Target, a C2 domain-containing protein from Brassicales (possibly one domain of the full protein): MEDLVGLLRIRVKRGMNLVSRDSQSSDPFVVVTMGSQTLKTHRVENNCNPEWNDELTLAFNDHNQPVILEVYDKDTFTSHDKMGDAEIDIRPFLEIQAMGLQDLPDGTEVKRVKPSTDNCLAQESRIAFSNGKIVQDMVLKLRNVESGDVEIQIEWISVP

Starting design, a 93-residue minibinder: QSEFERKLAEFRRLLEELKALRRENEGDEELRELLEVAEQLERQMNNPDYDDDDFFFDDDDDDDGYEATIQTLNDRIQFARKILEHYRRRRRQ

Predicted starting complex, target first:
């Protein structure tokens, strides 16, 4: 049985300009997976710009498993239609978290991660110090879909 | 009683121990936050959407899906146990 290293909390804030196939609007919800863990947000009915503001918390046991975000439409005629996906690249966050930074002023920017071919960022992502810990804000550009972005924030929960 | 039910019951028992620990340490904001996380983890196991058959797994999922669910519970149990061990060690010192 693998030892727990910590918890990765992902606040799934909102979707922006999500697609719809079967109606004027969608009933979107988000699924996040990491290895065998699968967590989902509540559904926001009839909205292509949903505000979920759900916190999904993953156990982190090793560094090799990708964190995948998928958006689904809960349509009355189909069980689910996929509205895009993205990988959440947590490597820069984990590197900074491992530095053990302490006693920085709130709002101190520690690192800025640029969009690249190696990540799903729609814009520059900020890793900053907040309330005694680091957080990273991300806007993810969804793949496999004509349009749509998802805004999230990640943070680490240390196990004493 | 299934392995899932036994593990879920163990996690819930640990949550009650954490609640008792919290009551003994009302001013400890770190413990309050850790308990809130643990309670959120338990609610995620009870969410009706979490059990939606259209979504999580094929209902025909074999031992692999069951094993993944058990591993998730084991991770959450480990989280609760580490908190309890940490604070109980502090009291003995």
């Amino acid at each position: 049985m693998e030892d727990l290293v910590g918890l990765l909390r992902i606040r799934v804030k909102r979707g922006m300009n999500l697609v719809s196939r079967d109606s004027q609007s969608s009933d979107p919800f988000v699924v996040v997976t990491m290895g065998s863990q699968t967590l989902k947000t509540h559904r926001v009915e009839n909205n292509c710009n949903p505000e979920w503001n759900d916190e999904l918390t993953l156990a982190f046991n090793d560094h090799n498993q990708p964190v995948i975000l998928e958006v689904y439409d809960k349509d009355t005629f189909t069980s689910h239609d996929k509205m895009g996906d993205a990988e959440i690249d947590i490597r820069p966050f984990l590197e900074i978290q491992a530095m053990g930074l302490q006693d920085l002023p709130d709002g101190t920017e520690v690192k800025r991660v640029k969009p690249s071919t190696d990540n799903c960022l729609a814009q520059e992502s900020r890793i900053a110090f907040s309330n005694g810990k680091i957080v990273q804000d991300m806007v993810l550009k969804l793949r496999n879909v004509e349009s749509g972005d998802v805004e999230i924030q990640i943070e680490w929960i240390s196990v004493p | 009683q299934s392995e899932f039910e036994r593990k879920l019951a163990e996690f819930r028992r640990l949550l009650e121990e954490l609640k008792a620990l919290r009551r003994e340490n009302e001013g400890d904001e770190e413990l309050r936050e850790l308990l809130e996380v643990a309670e959120q983890l338990e609610r995620q196991m009870n969410n009706p959407d979490y059990d939606d058959d259209d979504f999580f797994f094929d209902d025909d999922d074999d031992d692999d899906g069951y094993e993944a669910t058990i591993q998730t519970l084991n991770d959450r149990i480990q989280f609760a146990r580490k908190i309890l061990e940490h604070y109980r060690r502090r009291r003995r010192q």

The site covered the target's strands around Q37–K40 and E55–A59, together with a largely hydrophobic patch where the two ends of its chain met, at L4, L7, I157, V159 and P160. The binder approached it with helices 2 and 3 and the acidic loop between them. All structures and effects on binding described here came from a model's assessment of the predicted interface, and none was measured.

## Round 1: P48Q, A68G, I83V

With P48Q, A68G and I83V together, predicted affinity rose, and this design became the running best. In helix 2, P48 had made no lasting contact, whereas Q48 lay against target L39 and K40 and hydrogen-bonded to the K40 backbone. Glutamine has the reach and the hydrogen-bonding amide that proline lacks, which plausibly suited an exposed strand. In helix 3, G68 only grazed target S36, where alanine had packed, and V83 kept isoleucine's contact with target P160. Q48 made the clearest change, but its contribution was not isolated.

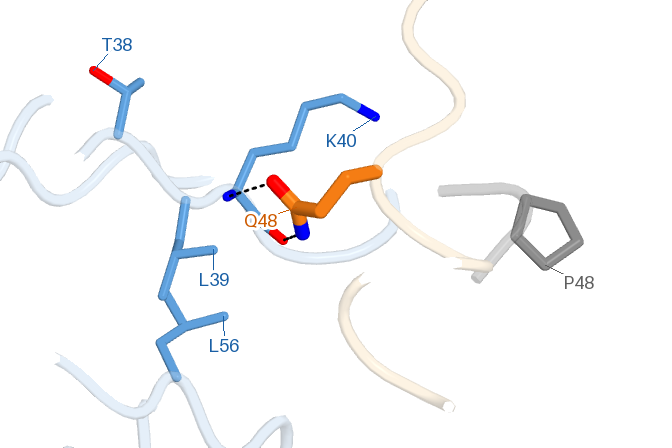
P48Q near target T38, L39, K40 and L56, with the old binder laid onto the new pose, the old side chain gray, the new one orange and target residues blue. The close-ups each come from a single predicted structure, whose polar contacts are dashed; the text counts only contacts that most of the models share.

## Round 2: L34Y

The single substitution L34Y ranked higher and was carried forward. Both leucine and tyrosine at this helix 2 position rested on target P160. Aromatic rings stack well against proline, so the broader, flatter side chain probably covered it better. Elsewhere, binder Q78 regained a hydrogen bond to the backbone of target L4.

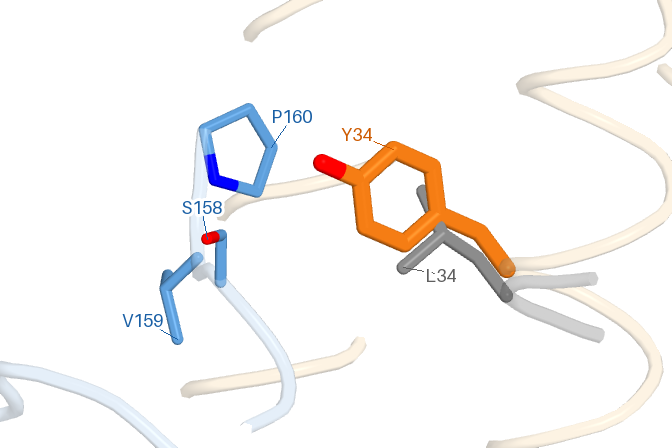
L34Y beside target S158, V159 and P160.

## Round 3: Y34L, F55S, K82F

Predicted affinity fell when Y34L, F55S and K82F were combined, so the running best stood. L34 still touched target P160, and binder loop position 55 had no persistent contact as either residue. In helix 3, F82 added target P160 to the V159 contact that lysine had made, while binder Q78 lost its hold on target L4. Giving up the tyrosine was a likely cost in light of round 2, though the other substitutions may have contributed.

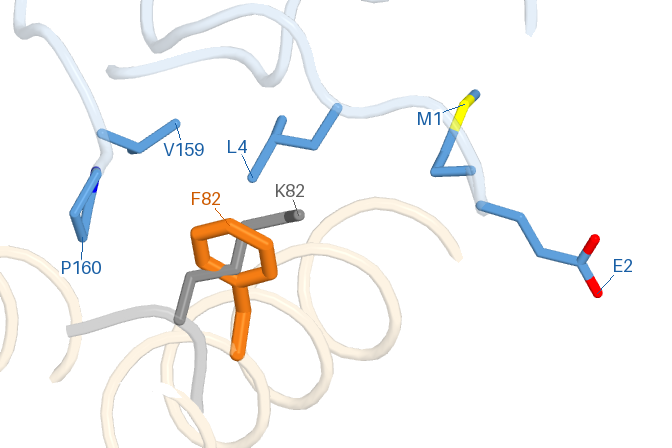
K82F among target M1, E2, L4, V159 and P160.

## Round 4: N74A

N74A left the ranking about where it was and was not kept. Neither asparagine nor alanine at this helix 3 position engaged the target consistently, so shortening the side chain had little to disturb. Some contacts of binder Q44 and Q78 rearranged without apparent consequence.

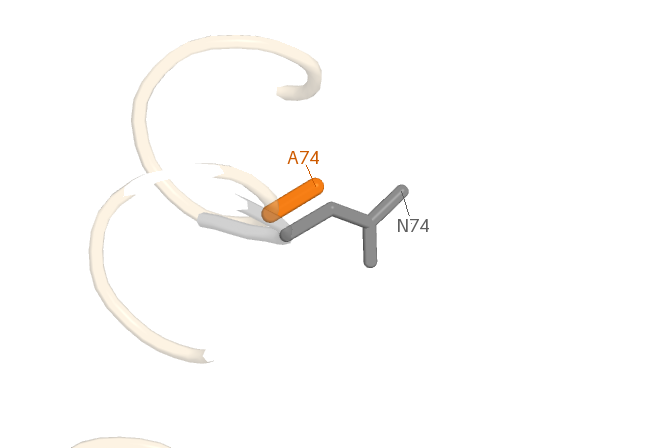
N74A, with no target residue close enough to be drawn.

## Round 5: Y34L, D54E, F79I

The combination of Y34L, D54E and F79I ranked far lower and was discarded. The binder shifted on the target, leaving L34 only brushing the region around P160. In the binder's loop, E54 barely reached target K74, against which aspartate had packed. In helix 3, F79 had rested on target L7 and V159, whereas I79 met L4 and V159. A shorter, branched side chain may have filled this hydrophobic patch less well than a ring, although the loss of Y34 confounded that reading.

Helix 2 also lost its contacts with target I157, T57 and E55. Binder E33 formed salt bridges with target R9 and K133, but came close to the like charge of target E155.

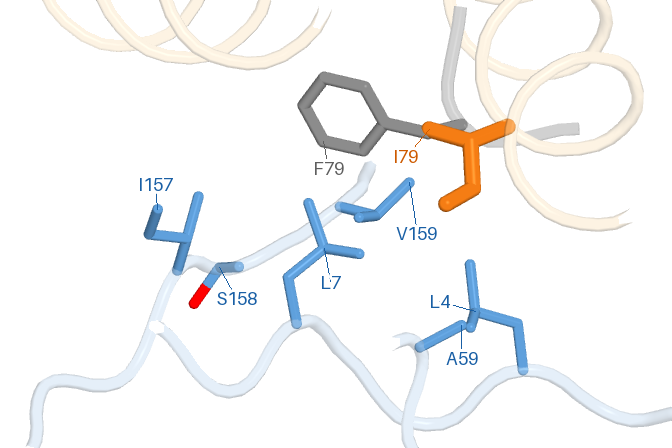
F79I among target L4, L7, A59, I157 and V159.

## Round 6: E67R, T72V

E67R and T72V, both in helix 3, raised predicted affinity and gave a new running best. T72 had scarcely touched target Q37, but V72 packed against both Q37 and L39. Valine is nearly the shape of threonine with a methyl in place of the hydroxyl, a sensible match for a neighbouring leucine. R67 merely skimmed target S36, where glutamate had made no regular contact. The contacts pointed more toward V72, but the charge reversal at 67 could also have mattered.

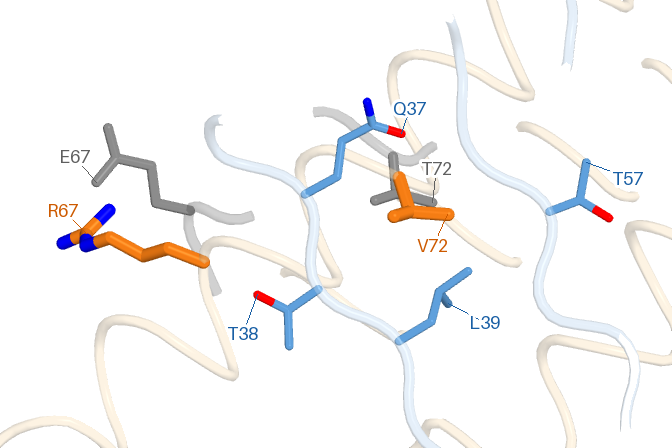
T72V and E67R, shown with target Q37, T38, L39 and T57.

## Round 7: N47L, F57M, D64E

Predicted affinity held level with N47L, F57M and D64E, and none was retained. In helix 2, N47 had hydrogen-bonded to the backbone of target K40 and T41 and leaned on H42. L47 kept only the bond made through its own backbone to K40, and packed on the target's D54 instead. In the binder's loop, M57 lost phenylalanine's contact with target V31, while position 64 stayed at the fringe of target T38. The lost contacts seemed dispensable, unless the changes offset each other.

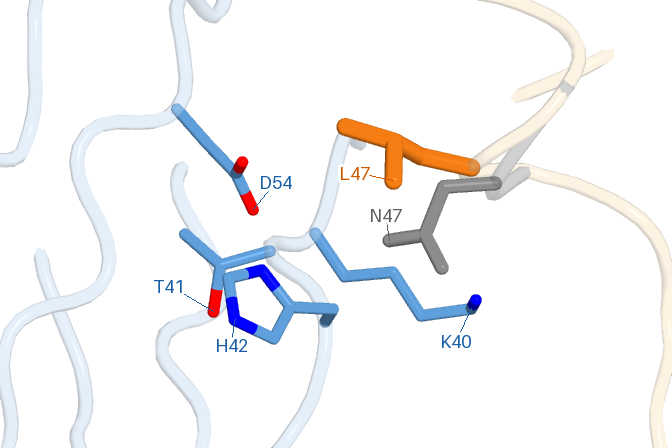
N47L near target K40, T41, H42 and D54.

## Round 8: K7Y

K7Y made no appreciable difference to the ranking, and the running best was unchanged. This position lay in helix 1, away from the interface, and neither lysine nor tyrosine found a partner on the target.

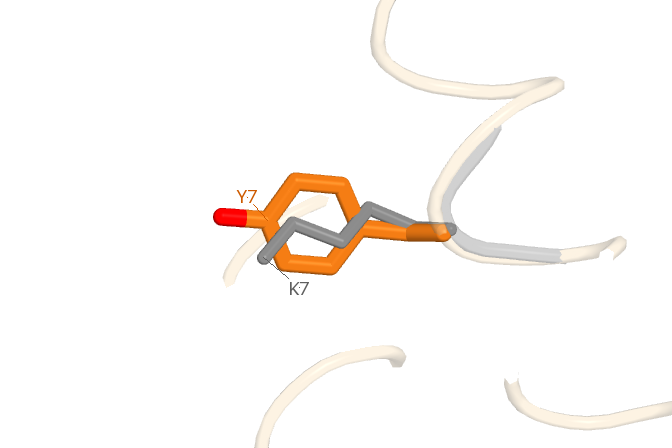
K7Y, with no target residue near enough to appear.

## Round 9: L41Y, R67N

Predicted affinity fell sharply with L41Y and R67N, and both were dropped. L41 in helix 2 had packed on target T57. Y41 instead hydrogen-bonded to that residue's backbone, and N67 lost arginine's faint contact with target S36. Along helix 2, V37 left target I157, Q40 lost its hydrogen bond to target R9, and Q44 lost its bond to the backbone of target E55. Binder E33 picked up the same charged neighbours as in round 5.

One reasonable inference was that tyrosine was too bulky here and unseated the helix, though R67N was not tested separately. The new polar contacts did not make up for what was lost.

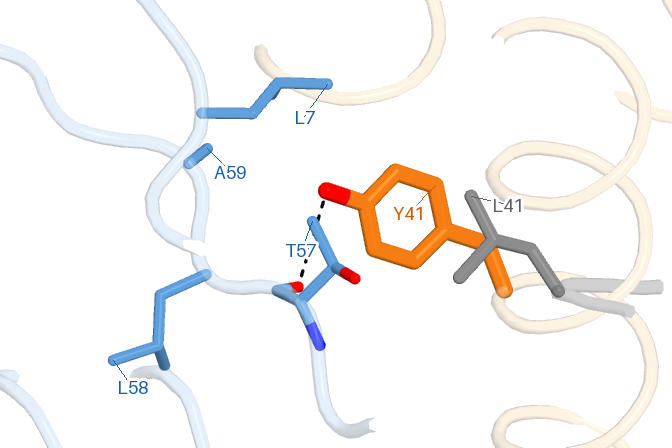
L41Y near target L7, T57, L58 and A59, with the old binder laid onto the new pose.

## Round 10: F57L, F79Y, H86I

A design carrying F57L, F79Y and H86I ranked alongside the running best without replacing it. Binder L57 gave up the contact with target V31, as methionine had. Y79 kept target L7 and V159 and exchanged L4 for P160, and I86 sat on P160 as histidine had. Retaining a ring at 79 may explain why this change was tolerated.

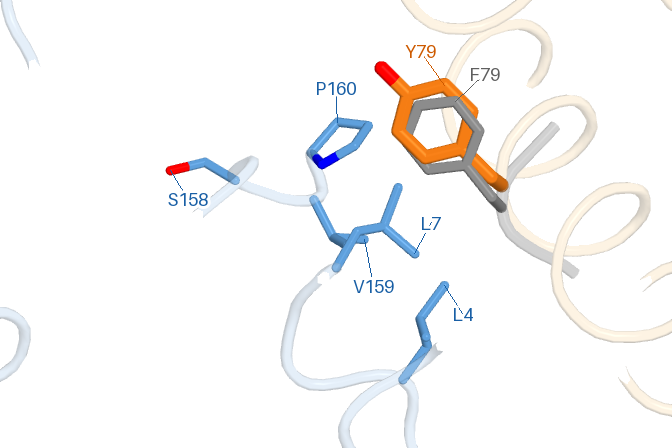
F79Y among target L4, L7, S158, V159 and P160.

## Round 11: D54N, F56R, D64G

D54N, F56R and D64G left predicted affinity essentially unchanged and were not adopted. Binder positions 54 and 64 stayed in marginal contact with target K74 and T38, respectively. Binder F56 had packed on target F29, whereas R56 lay against target T78. Losing two negative charges and an aromatic ring with so little effect suggested that this stretch of the binder was loosely engaged.

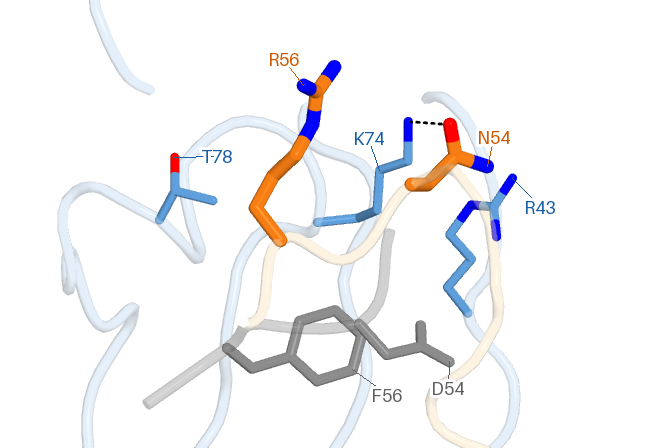
F56R and D54N near target R43, K74 and T78, with the old binder laid onto the new pose.

## Round 12: G68L, V72L

Introducing G68L and V72L lowered the ranking, so the running best stayed. G68 had formed a backbone-to-backbone hydrogen bond with target T38, which L68 lost while only grazing L39. L72 kept valine's contacts with target Q37 and L39, but binder Q44 lost its hydrogen bonds to target T57. Glycine lets a helix approach a strand closely, and the added bulk at either position may have prevented that fit.

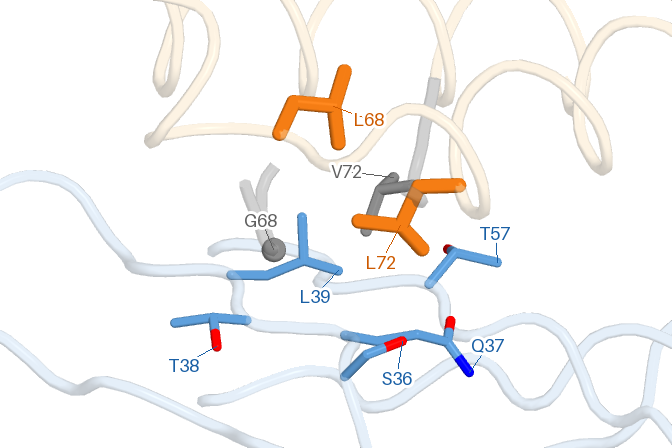
V72L and G68L beside target S36, Q37, T38, L39 and T57.

## Round 13: F55E

F55E neither raised nor lowered predicted affinity noticeably, and it was left out. Binder F55 had no stable contact in the running best, and the glutamate only approached target K74 without forming a salt bridge. Opposite charges on exposed loops often gain little because water competes for both.

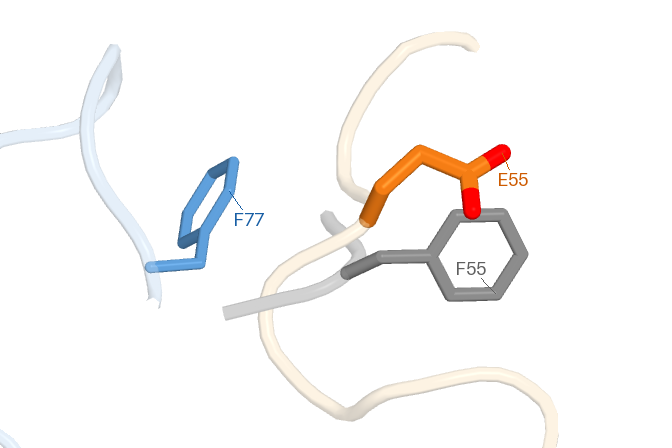
F55E near target F77.

## Round 14: V37I, D49Y, T69L

With V37I, D49Y and T69L, the design ranked higher and took over as the running best. In helix 2, I37 packed on target I157 as valine had, perhaps more fully with its extra carbon. Y49 had no steady partner, whereas aspartate had just reached target K40. In helix 3, L69 gave up threonine's hydrogen bond to the backbone of target T38 and lightly touched T38 and L39.

The new contacts appeared elsewhere: binder D51 formed a salt bridge with target K40, F56 met target T38, and F79 reached target I157. The gain may have come from this resettling, and no single substitution could be credited.

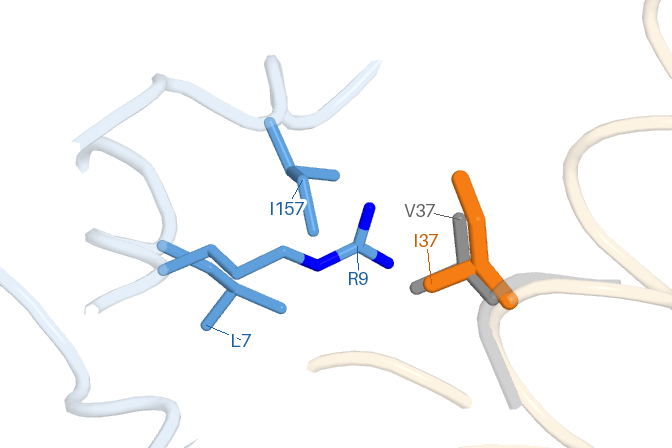
V37I beside target L7, R9 and I157.

## Round 15: K82I, H86F

The pair K82I and H86F ranked about the same and was not carried forward. K82 had combined a salt bridge to target D3 with packing on L4 and V159. I82 lost the bridge, kept the packing and added target P160, on which F86 rested as histidine had. Extra hydrophobic contact may simply have balanced the lost charge pair.

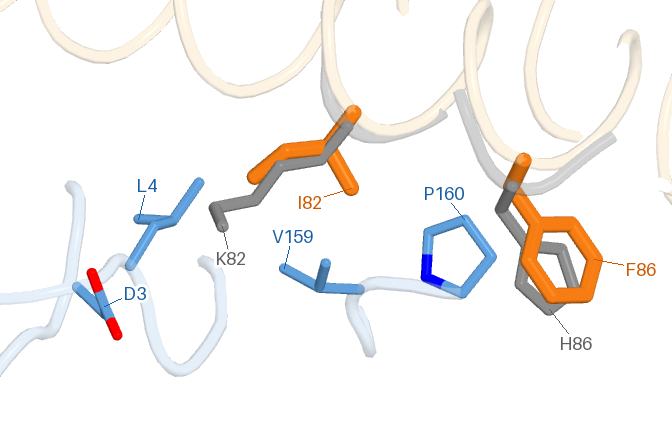
K82I and H86F with target D3, L4, V159 and P160.

## The final design

The best design overall came from round 14: QSEFERKLAEFRRLLEELKALRRENEGDEELREYLEIAEQLERQMNNQYYDDDDFFFDDDDDDDGYRGLIQVLNDRIQFARKVLEHYRRRRRQ

It carried L34Y, V37I, P48Q, D49Y, E67R, A68G, T69L, T72V and I83V. It ranked far higher than the start, and its interface was predicted with confidence. In this model, binder Y34 also hydrogen-bonded to the backbone of target S158.

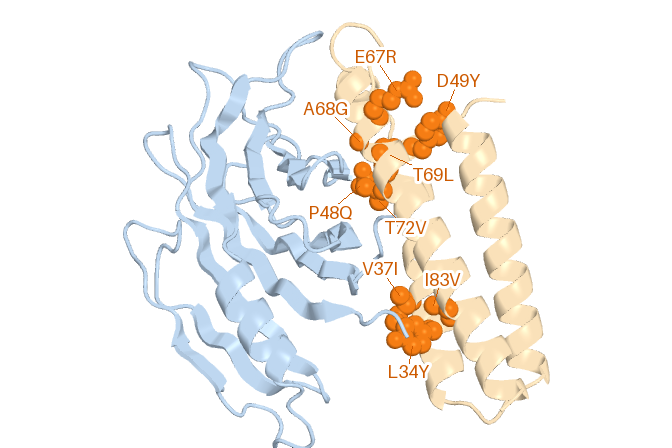
The final complex, with the target pale blue, the binder pale orange and side chains that differ from the start shown as orange spheres.

## What this target wants

The predictions favored hydrophobic cover for target L4, L7, I157, V159 and P160. The binder supplied it with tyrosine at 34, an aromatic ring at 79 and aliphatic side chains at 37 and 83, while 82 and 86 accepted alternatives. Only the benefit of Y34 was shown by a lone substitution.

Along the target's strands, the predictions favored a close fit, with binder L41 on target T57, G68 against T38, and V72 on Q37 and L39. Polar partners accompanied this packing: binder Q44 and Q48 bonded to the backbone of target E55 and K40, and binder Q40 and D51 paired with target R9 and K40.

Designs ranked lower when they added bulk at binder 41 or at 68 and 72, or gave up Y34, especially along with the ring at 79, although each of these came in a combination. Changes at binder 7 and 74, and most of those in loop positions 54–57, offered no predicted gain.